Binding the aromatic and basic surface of a Vitreoscilla acyl-CoA N-acyltransferase

This site on a Vitreoscilla acyl-CoA N-acyltransferase posed a problem of mixed chemistry. Phenylalanine rings lay among arginines and lysine, so a binder had to cover nonpolar surface without burying unpaired charges. The starting design, a 92-residue minibinder, met it with two helices and the acidic loop between them. All structures and binding changes here were computed, not measured in a laboratory.

Target sequence: MSDLHYTHIQNPQQLPSHQQKIQDAWHLHNQLRPQFLTDAEKYVDYIALLLSERQQFLIVQNESGQIIGLALFNMHHNTYQGKILFLEDLVIDENLRGTGVGEQVLKQCEHIAKENGCSHLSLDSGVFRSRAHKFYFTHDYIADCFHFSKALA

Starting design, the first lead: GLREAFKRHLEDFFSDDDGDDVVSIDDDEGEGLSEEELSAYQYASFQVAQKQRDILLESGKTLTPEEKKEVIESLADEFDDKVEEFEELVSQ

Here is the predicted structure of the unmutated complex.
Amino acid sequence: MSDLHYTHIQNPQQLPSHQQKIQDAWHLHNQLRPQFLTDAEKYVDYIALLLSERQQFLIVQNESGQIIGLALFNMHHNTYQGKILFLEDLVIDENLRGTGVGEQVLKQCEHIAKENGCSHLSLDSGVFRSRAHKFYFTHDYIADCFHFSKALA
Amino acid sequence: GLREAFKRHLEDFFSDDDGDDVVSIDDDEGEGLSEEELSAYQYASFQVAQKQRDILLESGKTLTPEEKKEVIESLADEFDDKVEEFEELVSQ
């Protein structure tokens, strides 16, 4: 099993030293969000916006330096669990399915959550994402809430 | 319609070719379903999710193709019952 290299970008001040690596992650992120992350030229600025809103970005590279995974998350307090890590995106290179990389990255996110005093790691998954559901169910996650949304004019 | 969309979801869910990794998955936003159909689908699929999970964890790696077919039909039957339940609920 290959060792994974993690680049954890926690705030906007860290962005300049990682700008090219962030740009290089766009293709992978676009695979998960093809209808929103459509413009590679605006991607770094959008990540900068997310960092300014206290999102954090984790970039995962294999031993060759190829970007093979990423996670986008934030940590915040709520009124029923205290401090949590909310995982917005988790993407692994599709060619690495069945290799254990997804589990390693998820465990790294859980480790980050624990090191920061979070009681839970929580996420939403779309109702048609069957393989993601299988993945989370096999890693001790439960589906315990409806997600409701409404497009506003 | 909804039963067939749910059965396709279950076929992927119980497939042998991916057990451990999160990958970019189905990127369709509902395969041509209306907003009303999507609401029914979301309700019904969620109501079946606990049983779906329990089956996966108890036997998912050991199911024969025939057993997978039987499980999928059983879960799809429950899904249909929950679609009817949802439709009754919103028609009042």
């Amino acid at each position: 099993m290959s060792d994974l290299h993690y680049t954890h970008i926690q705030n906007p001040q860290q962005l300049p030293s990682h700008q090219q690596k962030i740009q290089d992650a766009w293709h992978l992120h676009n695979q998960l969000r093809p209808q929103f992350l459509t413009d590679a030229e605006k991607y770094v600025d959008y990540i900068a916006l997310l960092l300014s809103e206290r999102q954090q970005f984790l970039i995962v590279q294999n031993e060759s330096g190829q970007i093979i995974g990423l996670a986008l998350f934030n940590m915040h307090h709520n009124t029923y669990q205290g401090k949590i890590l909310f995982l917005e995106d988790l993407v692994i290179d599709e060619n690495l399915r069945g290799t254990g990389v997804g589990e390693q990255v998820l465990k790294q996110c859980e480790h980050i959550a624990k090191e920061n005093g979070c009681s839970h790691l929580s996420l939403d998954s779309g109702v048609f994402r069957s393989r993601a559901h299988k993945f989370y169910f096999t890693h001790d996650y439960i589906a315990d809430c409806f997600h409701f949304s409404k497009a506003l004019a | 319609g909804l039963r067939e969309a749910f059965k396709r979801h279950l076929e992927d869910f119980f497939s042998d070719d991916d057990g451990d990794d999160v990958v970019s998955i189905d990127d369709d936003e509902g395969e041509g379903l209306s907003e009303e159909e999507l609401s029914a689908y979301q309700y019904a699929s969620f109501q079946v999710a606990q049983k779906q999970r329990d089956i996966l964890l108890e036997s998912g790696k050991t199911l024969t193709p025939e057993e997978k077919k039987e499980v999928i039909e059983s879960l799809a039957d429950e899904f249909d019952d929950k679609v009817e339940e949802f439709e009754e609920l919103v028609s009042q």

Each step edited the current lead and was compared with it. Edited residues always belong to the binder.

1. The edits were valine 23 to asparagine, in the loop, and leucine 38 to phenylalanine, in the second helix. Val23 had grazed target residues 92 to 94, and Leu38 had packed on target Phe128. Predicted affinity following these edits turned out about the same, and the lead stood. Asn23 remained peripheral, while the larger Phe38 also reached target Val127 without evident benefit.

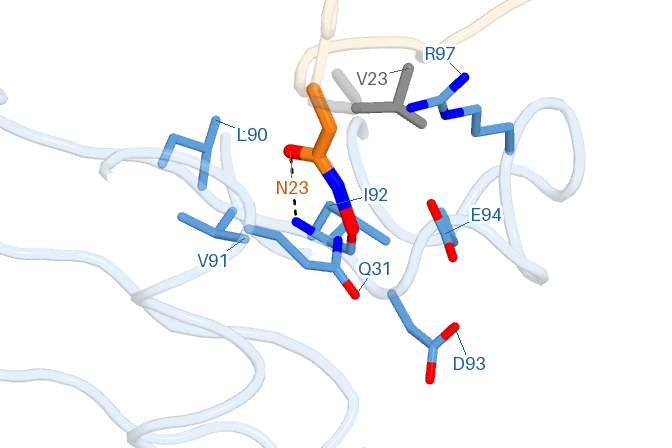
Valine 23 to asparagine near target Val91, Ile92 and Glu94, with the old side chain gray, the new one orange and target residues blue. Dashes in these pictures mark polar contacts in a single prediction; the text goes by what most predictions agree on, which may be fewer bonds.

2. Phenylalanine 13 to aspartate came with glycine 30 to isoleucine. Phe13, in the first helix, had nestled against target Ser130, His133, Lys134 and Phe137; Gly30, in the loop, had brushed target Phe128. The computed verdict was greatly reduced binding, and both were discarded. The model could not place this binder reliably. A carboxylate probably could not replace a sheltered ring, although stiffening the loop may also have hurt.

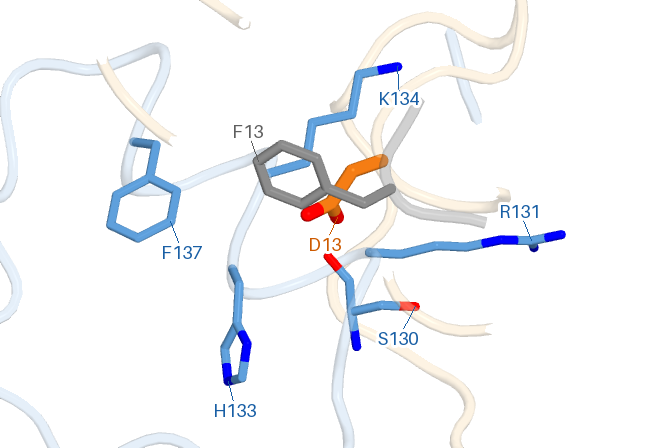
Phenylalanine 13 to aspartate beside target Ser130, His133, Lys134 and Phe137.

3. This step logged aspartate 26 to glutamate and glutamate 29 to aspartate, at loop positions skimming target Arg129 and Phe128, respectively. Predicted affinity was maintained, as was the lead. Both contacts stayed faint, suggesting that side-chain length mattered little at this fringe when charge was conserved.

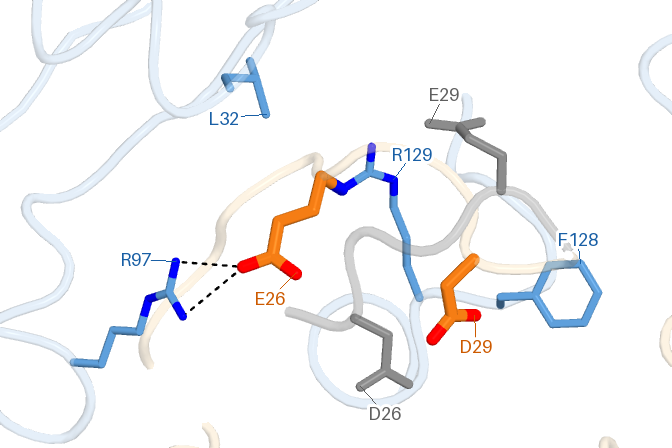
Aspartate 26 to glutamate and glutamate 29 to aspartate near target Phe128 and Arg129, with the old binder overlaid on the new pose.

4. Aspartate 26 to glutamate returned, with phenylalanine 46 to alanine. Asp26 had skimmed target Arg129, while Phe46, in the second helix, had covered target Ala143, Asp144, Cys145 and Phe146. Modelled affinity turned out lower, and neither edit was kept. Glu26 found no stable partner, and Ala46 reached only target Phe146. Since Glu26 had been tolerated in step 3, losing the ring was the likelier cause.

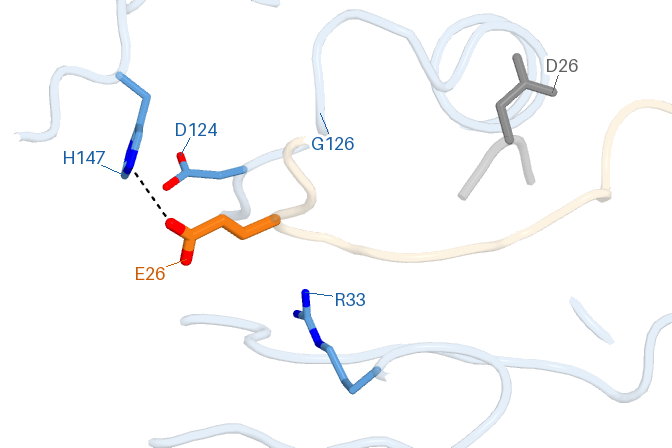
Aspartate 26 to glutamate with target Arg33, Asp124, Gly126 and His147, the old binder overlaid on the new pose.

5. Aspartate 18 to glutamate accompanied phenylalanine 46 to leucine. Asp18, in the loop, had formed a salt bridge with target Arg97 and touched target Arg131; Phe46 had spanned target residues 143 to 146. The predicted verdict was essentially unchanged binding, so the lead stayed. Glu18 lost the bridge, and Leu46 touched only target Phe146, as alanine had. Leucine's greater bulk may have helped, but the contacts did not explain the difference.

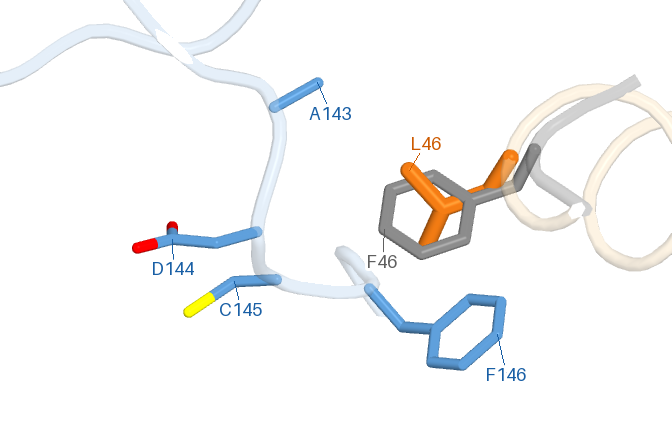
Phenylalanine 46 to leucine beside target Ala143, Asp144, Cys145 and Phe146.

6. The next entries were histidine 9 to arginine and phenylalanine 46 to isoleucine. His9, in the first helix, had rested on target Ser130, and Phe46 on target residues 143 to 146. Expected affinity worsened, and both were dropped. Arg9 packed on target Phe128 and Ser130 and hydrogen-bonded to the former's backbone. Ile46 retained only target Phe146, and binder Leu57 left target Thr138. New polar contacts elsewhere apparently did not compensate for poorer packing or added positive charge on a basic surface.

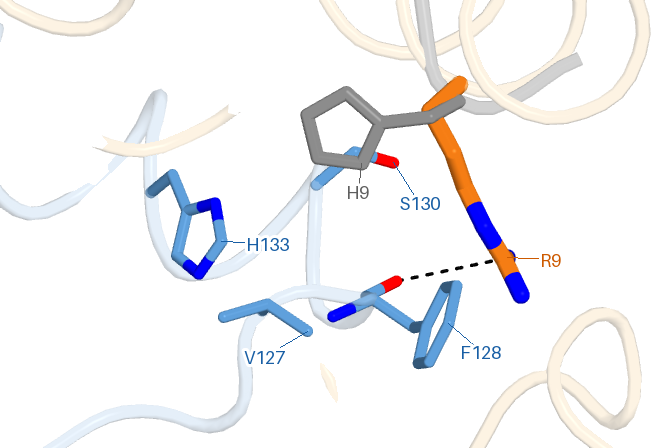
Histidine 9 to arginine near target Val127, Phe128, Ser130 and His133.

7. Aspartate 12 to serine, in the first helix, was paired with isoleucine 25 to glutamine, in the loop. Asp12 had lightly touched target Ser130 and Arg131, and Ile25 target Arg129. Computed affinity turned out much the same, leaving the lead in place. Ser12 hydrogen-bonded to target Ser130, and Gln25 leaned on target Arg131. Such polar contacts may merely have replaced interactions with water.

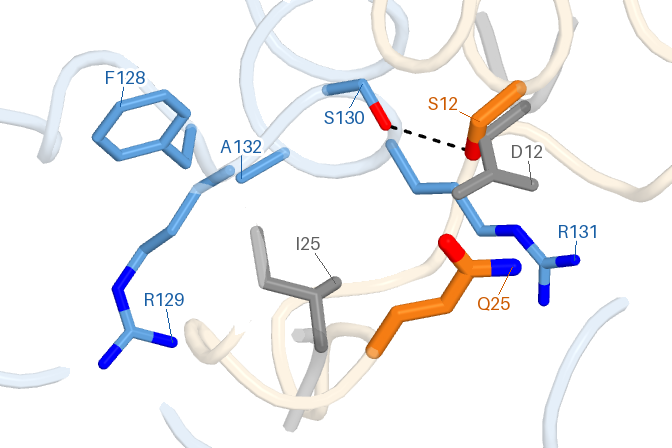
Aspartate 12 to serine and isoleucine 25 to glutamine near target Arg129, Ser130 and Arg131.

8. The loop received aspartate 18 to tyrosine and aspartate 20 to lysine. Asp18 had engaged target Arg97 and Arg131, while Asp20 had grazed target Gly102, Glu103 and Phe135. The modelled verdict was reduced binding, and neither was retained. Tyr18 had no lasting contact, and Lys20 only brushed target Phe135. The salt bridge had been dispensable in step 5, so the loss of negative charge near the target's arginines was a more plausible explanation.

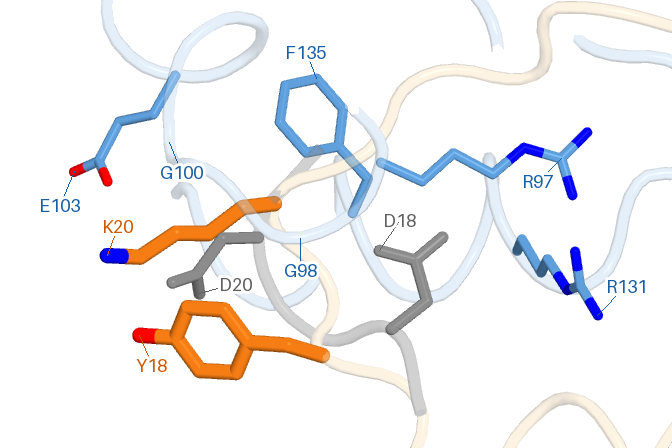
Aspartate 18 to tyrosine and aspartate 20 to lysine near target Arg97, Glu103, Arg131 and Phe135.

9. Histidine 9 to tyrosine was logged with serine 24 to aspartate. His9 had packed on target Ser130, and Ser24, in the loop, had skimmed target Gln31, Leu32 and Arg97. Predicted affinity improved, and this design became the current lead. Tyr9 lay against target Phe128, Ser130 and His133 and hydrogen-bonded to the histidine, a ring with a polar tip suiting these mixed neighbors. Asp24 made only faint contacts, while binder Asp12 gained a salt bridge to target Arg131 and binder Leu33 reached target Phe128. Tyrosine seemed the larger contributor, but it was not tested alone.

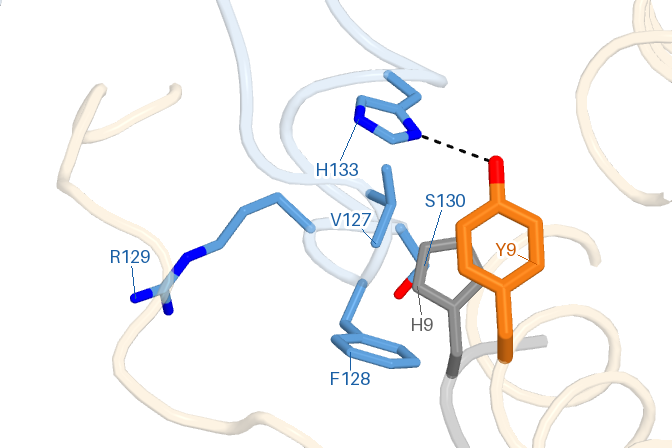
Histidine 9 to tyrosine among target Phe128, Ser130 and His133.

10. Aspartate 12 to asparagine joined phenylalanine 13 to histidine. Asp12 had bonded to target Ser130 and Arg131, and Phe13 had sat against target Ser130, His133, Lys134 and Phe137. Predicted affinity turned out far lower, and both were set aside. Asn12 lost the hydrogen bond and salt bridge. His13 kept most of its neighbors and bonded to the backbone of target Ser130, but its polar ring probably suited this niche poorly. Binder Asp20 also lay close to the like-charged target Glu103.

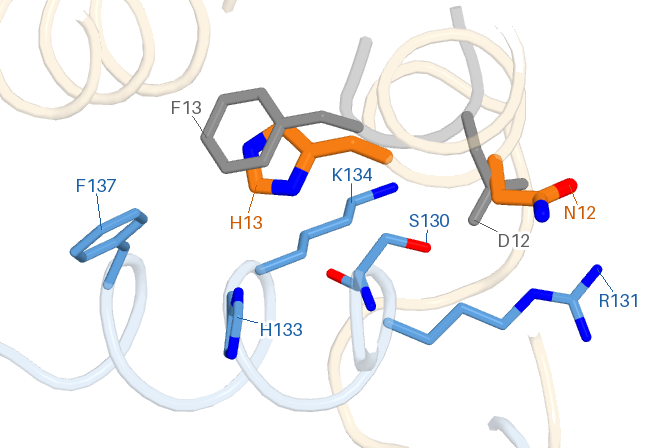
Aspartate 12 to asparagine and phenylalanine 13 to histidine beside target Ser130, Arg131, His133 and Phe137.

11. The second helix took arginine 53 to glutamate and leucine 56 to arginine. Arg53 had packed on target Phe137, and Leu56 on target Lys134 and Thr138. The computed verdict was sharply reduced binding, and the lead was unaltered. No dependable pose emerged. Glutamate would presumably cover an aromatic face less well than arginine, and Arg56 might have repelled target Lys134.

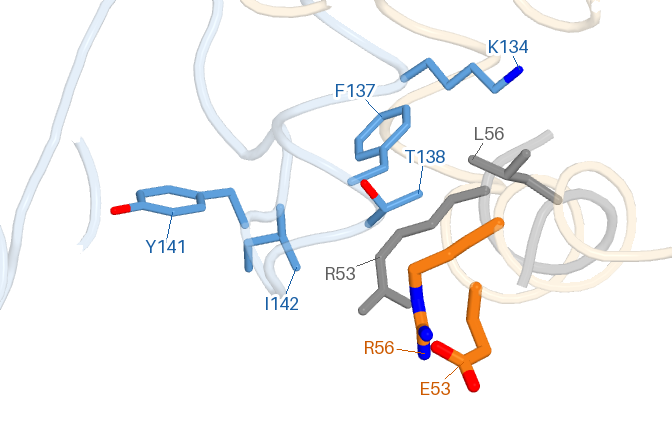
Arginine 53 to glutamate and leucine 56 to arginine near target Lys134, Phe137 and Thr138, with the variant laid onto the earlier pose.

12. Glutamine 42 to alanine and alanine 49 to isoleucine were entered, both in the second helix. Gln42 had touched target Val127 and hydrogen-bonded to the backbone of target His147; Ala49 had lacked a consistent partner. Modelled affinity improved, making this the current lead. Ala42 kept only glancing contacts, but Ile49 packed on target Phe137 and Ala143, and binder Gln50 bonded to the latter's backbone. Filling a nonpolar gap probably outweighed the lost polar contacts, including binder Asp12's salt bridge, though the two edits were not separated.

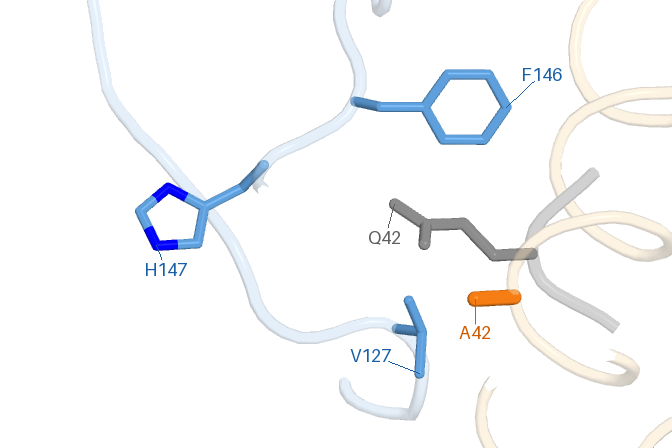
Glutamine 42 to alanine near target Val127, Phe146 and His147.

13. Phenylalanine 46 to methionine came with glutamine 50 to tyrosine. Phe46 had covered target residues 143 to 146, and Gln50 had bonded to the backbone of target Ala143. Expected affinity turned out lower, and neither was adopted. Tyr50 preserved that bond, but Met46 reached only target Phe146, and binder Ile49 lost target Ala143. Thinner packing along this strand-like stretch was a possible cause, although leucine had tolerated similar narrowing at position 46.

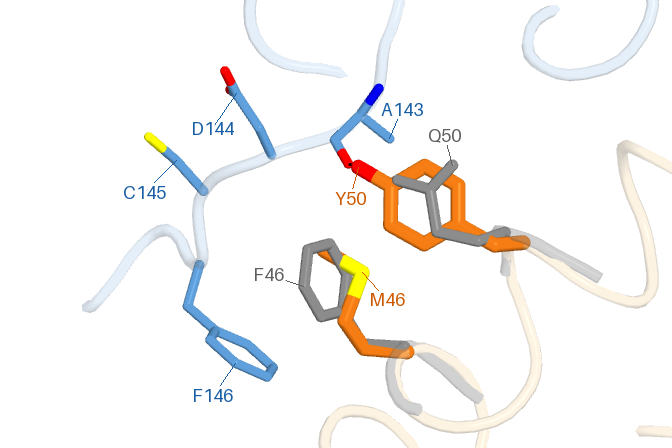
Phenylalanine 46 to methionine and glutamine 50 to tyrosine beside target Ala143, Asp144, Cys145 and Phe146.

14. Tyrosine 9 to asparagine was combined with glycine 19 to lysine. Tyr9 had engaged target Phe128, Ser130 and His133, while Gly19, in the loop, had brushed target Lys134 and Phe135. The predicted verdict was reduced binding, so the lead held. Asn9 kept target Phe128 and made a backbone hydrogen bond to target Ser130, but lost target His133. Lys19 grazed target Gly98 and Arg131. Either the shorter reach or the added positive charge could have been responsible.

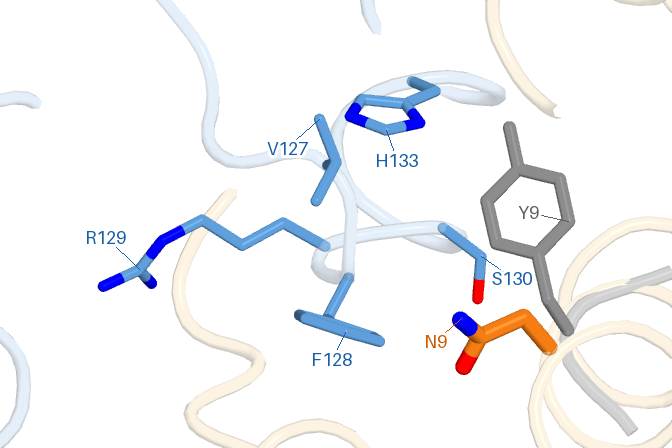
Tyrosine 9 to asparagine near target Phe128, Ser130 and His133.

15. This step logged phenylalanine 13 to leucine and glutamate 29 to glutamine. Phe13 had contacted target Ser130, His133, Lys134 and Phe137, and Glu29 had by now settled on target Phe128. Computed affinity worsened greatly, and both were rejected. Gln29 kept its contact, but Leu13 held only target Lys134. The binder shifted, breaking a salt bridge that its Asp24 had come to form with target Arg129. Hydrophobicity alone apparently could not replace the broad, flat ring.

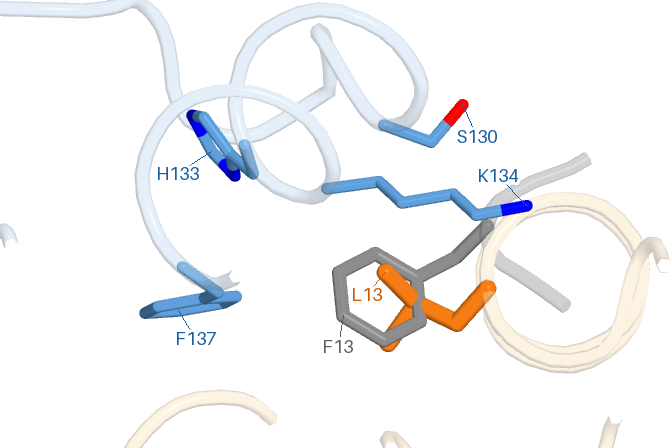
Phenylalanine 13 to leucine beside target Ser130, His133, Lys134 and Phe137.

The best design came from step 12 and carried histidine 9 to tyrosine, serine 24 to aspartate, glutamine 42 to alanine and alanine 49 to isoleucine. Its predicted binding was far better than that of the start, and its interface was modelled with confidence.

Final design: GLREAFKRYLEDFFSDDDGDDVVDIDDDEGEGLSEEELSAYAYASFQVIQKQRDILLESGKTLTPEEKKEVIESLADEFDDKVEEFEELVSQ

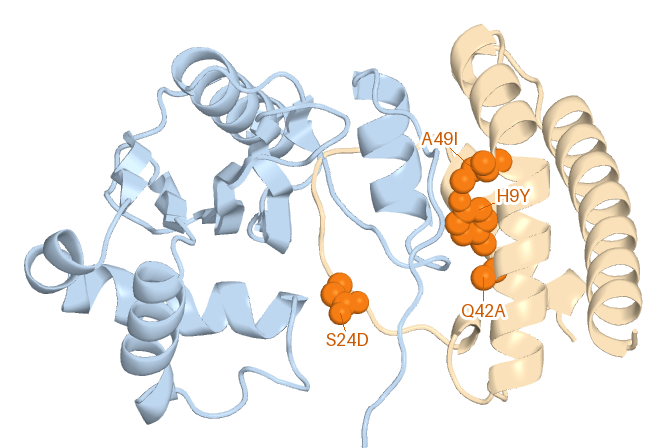
The final complex, with the target pale blue, the binder pale orange and the side chains that differ from the start as orange spheres.

The predictions favored aromatic residues on the binder's first helix: phenylalanine at 13, against target His133, Lys134 and Phe137, and tyrosine at 9, reaching from target Phe128 to His133. On the second helix they favored isoleucine at 49, alongside alanine at 42, and phenylalanine at 46 over target residues 143 to 146, where leucine was the only tolerated substitute tried. Binder Arg53 and Leu56 were best left against target Phe137 and Lys134. The loop was favored acidic, with binder Asp21 and Asp24 pairing with target Arg97 and Arg129.

Because edits came in pairs, these assignments remained inferences. The predictions weighed most heavily against replacing binder Phe13 or editing positions 53 and 56 to glutamate and arginine together. They also disfavored adding positive charge near the target's arginines and giving up nonpolar packing for extra hydrogen bonds.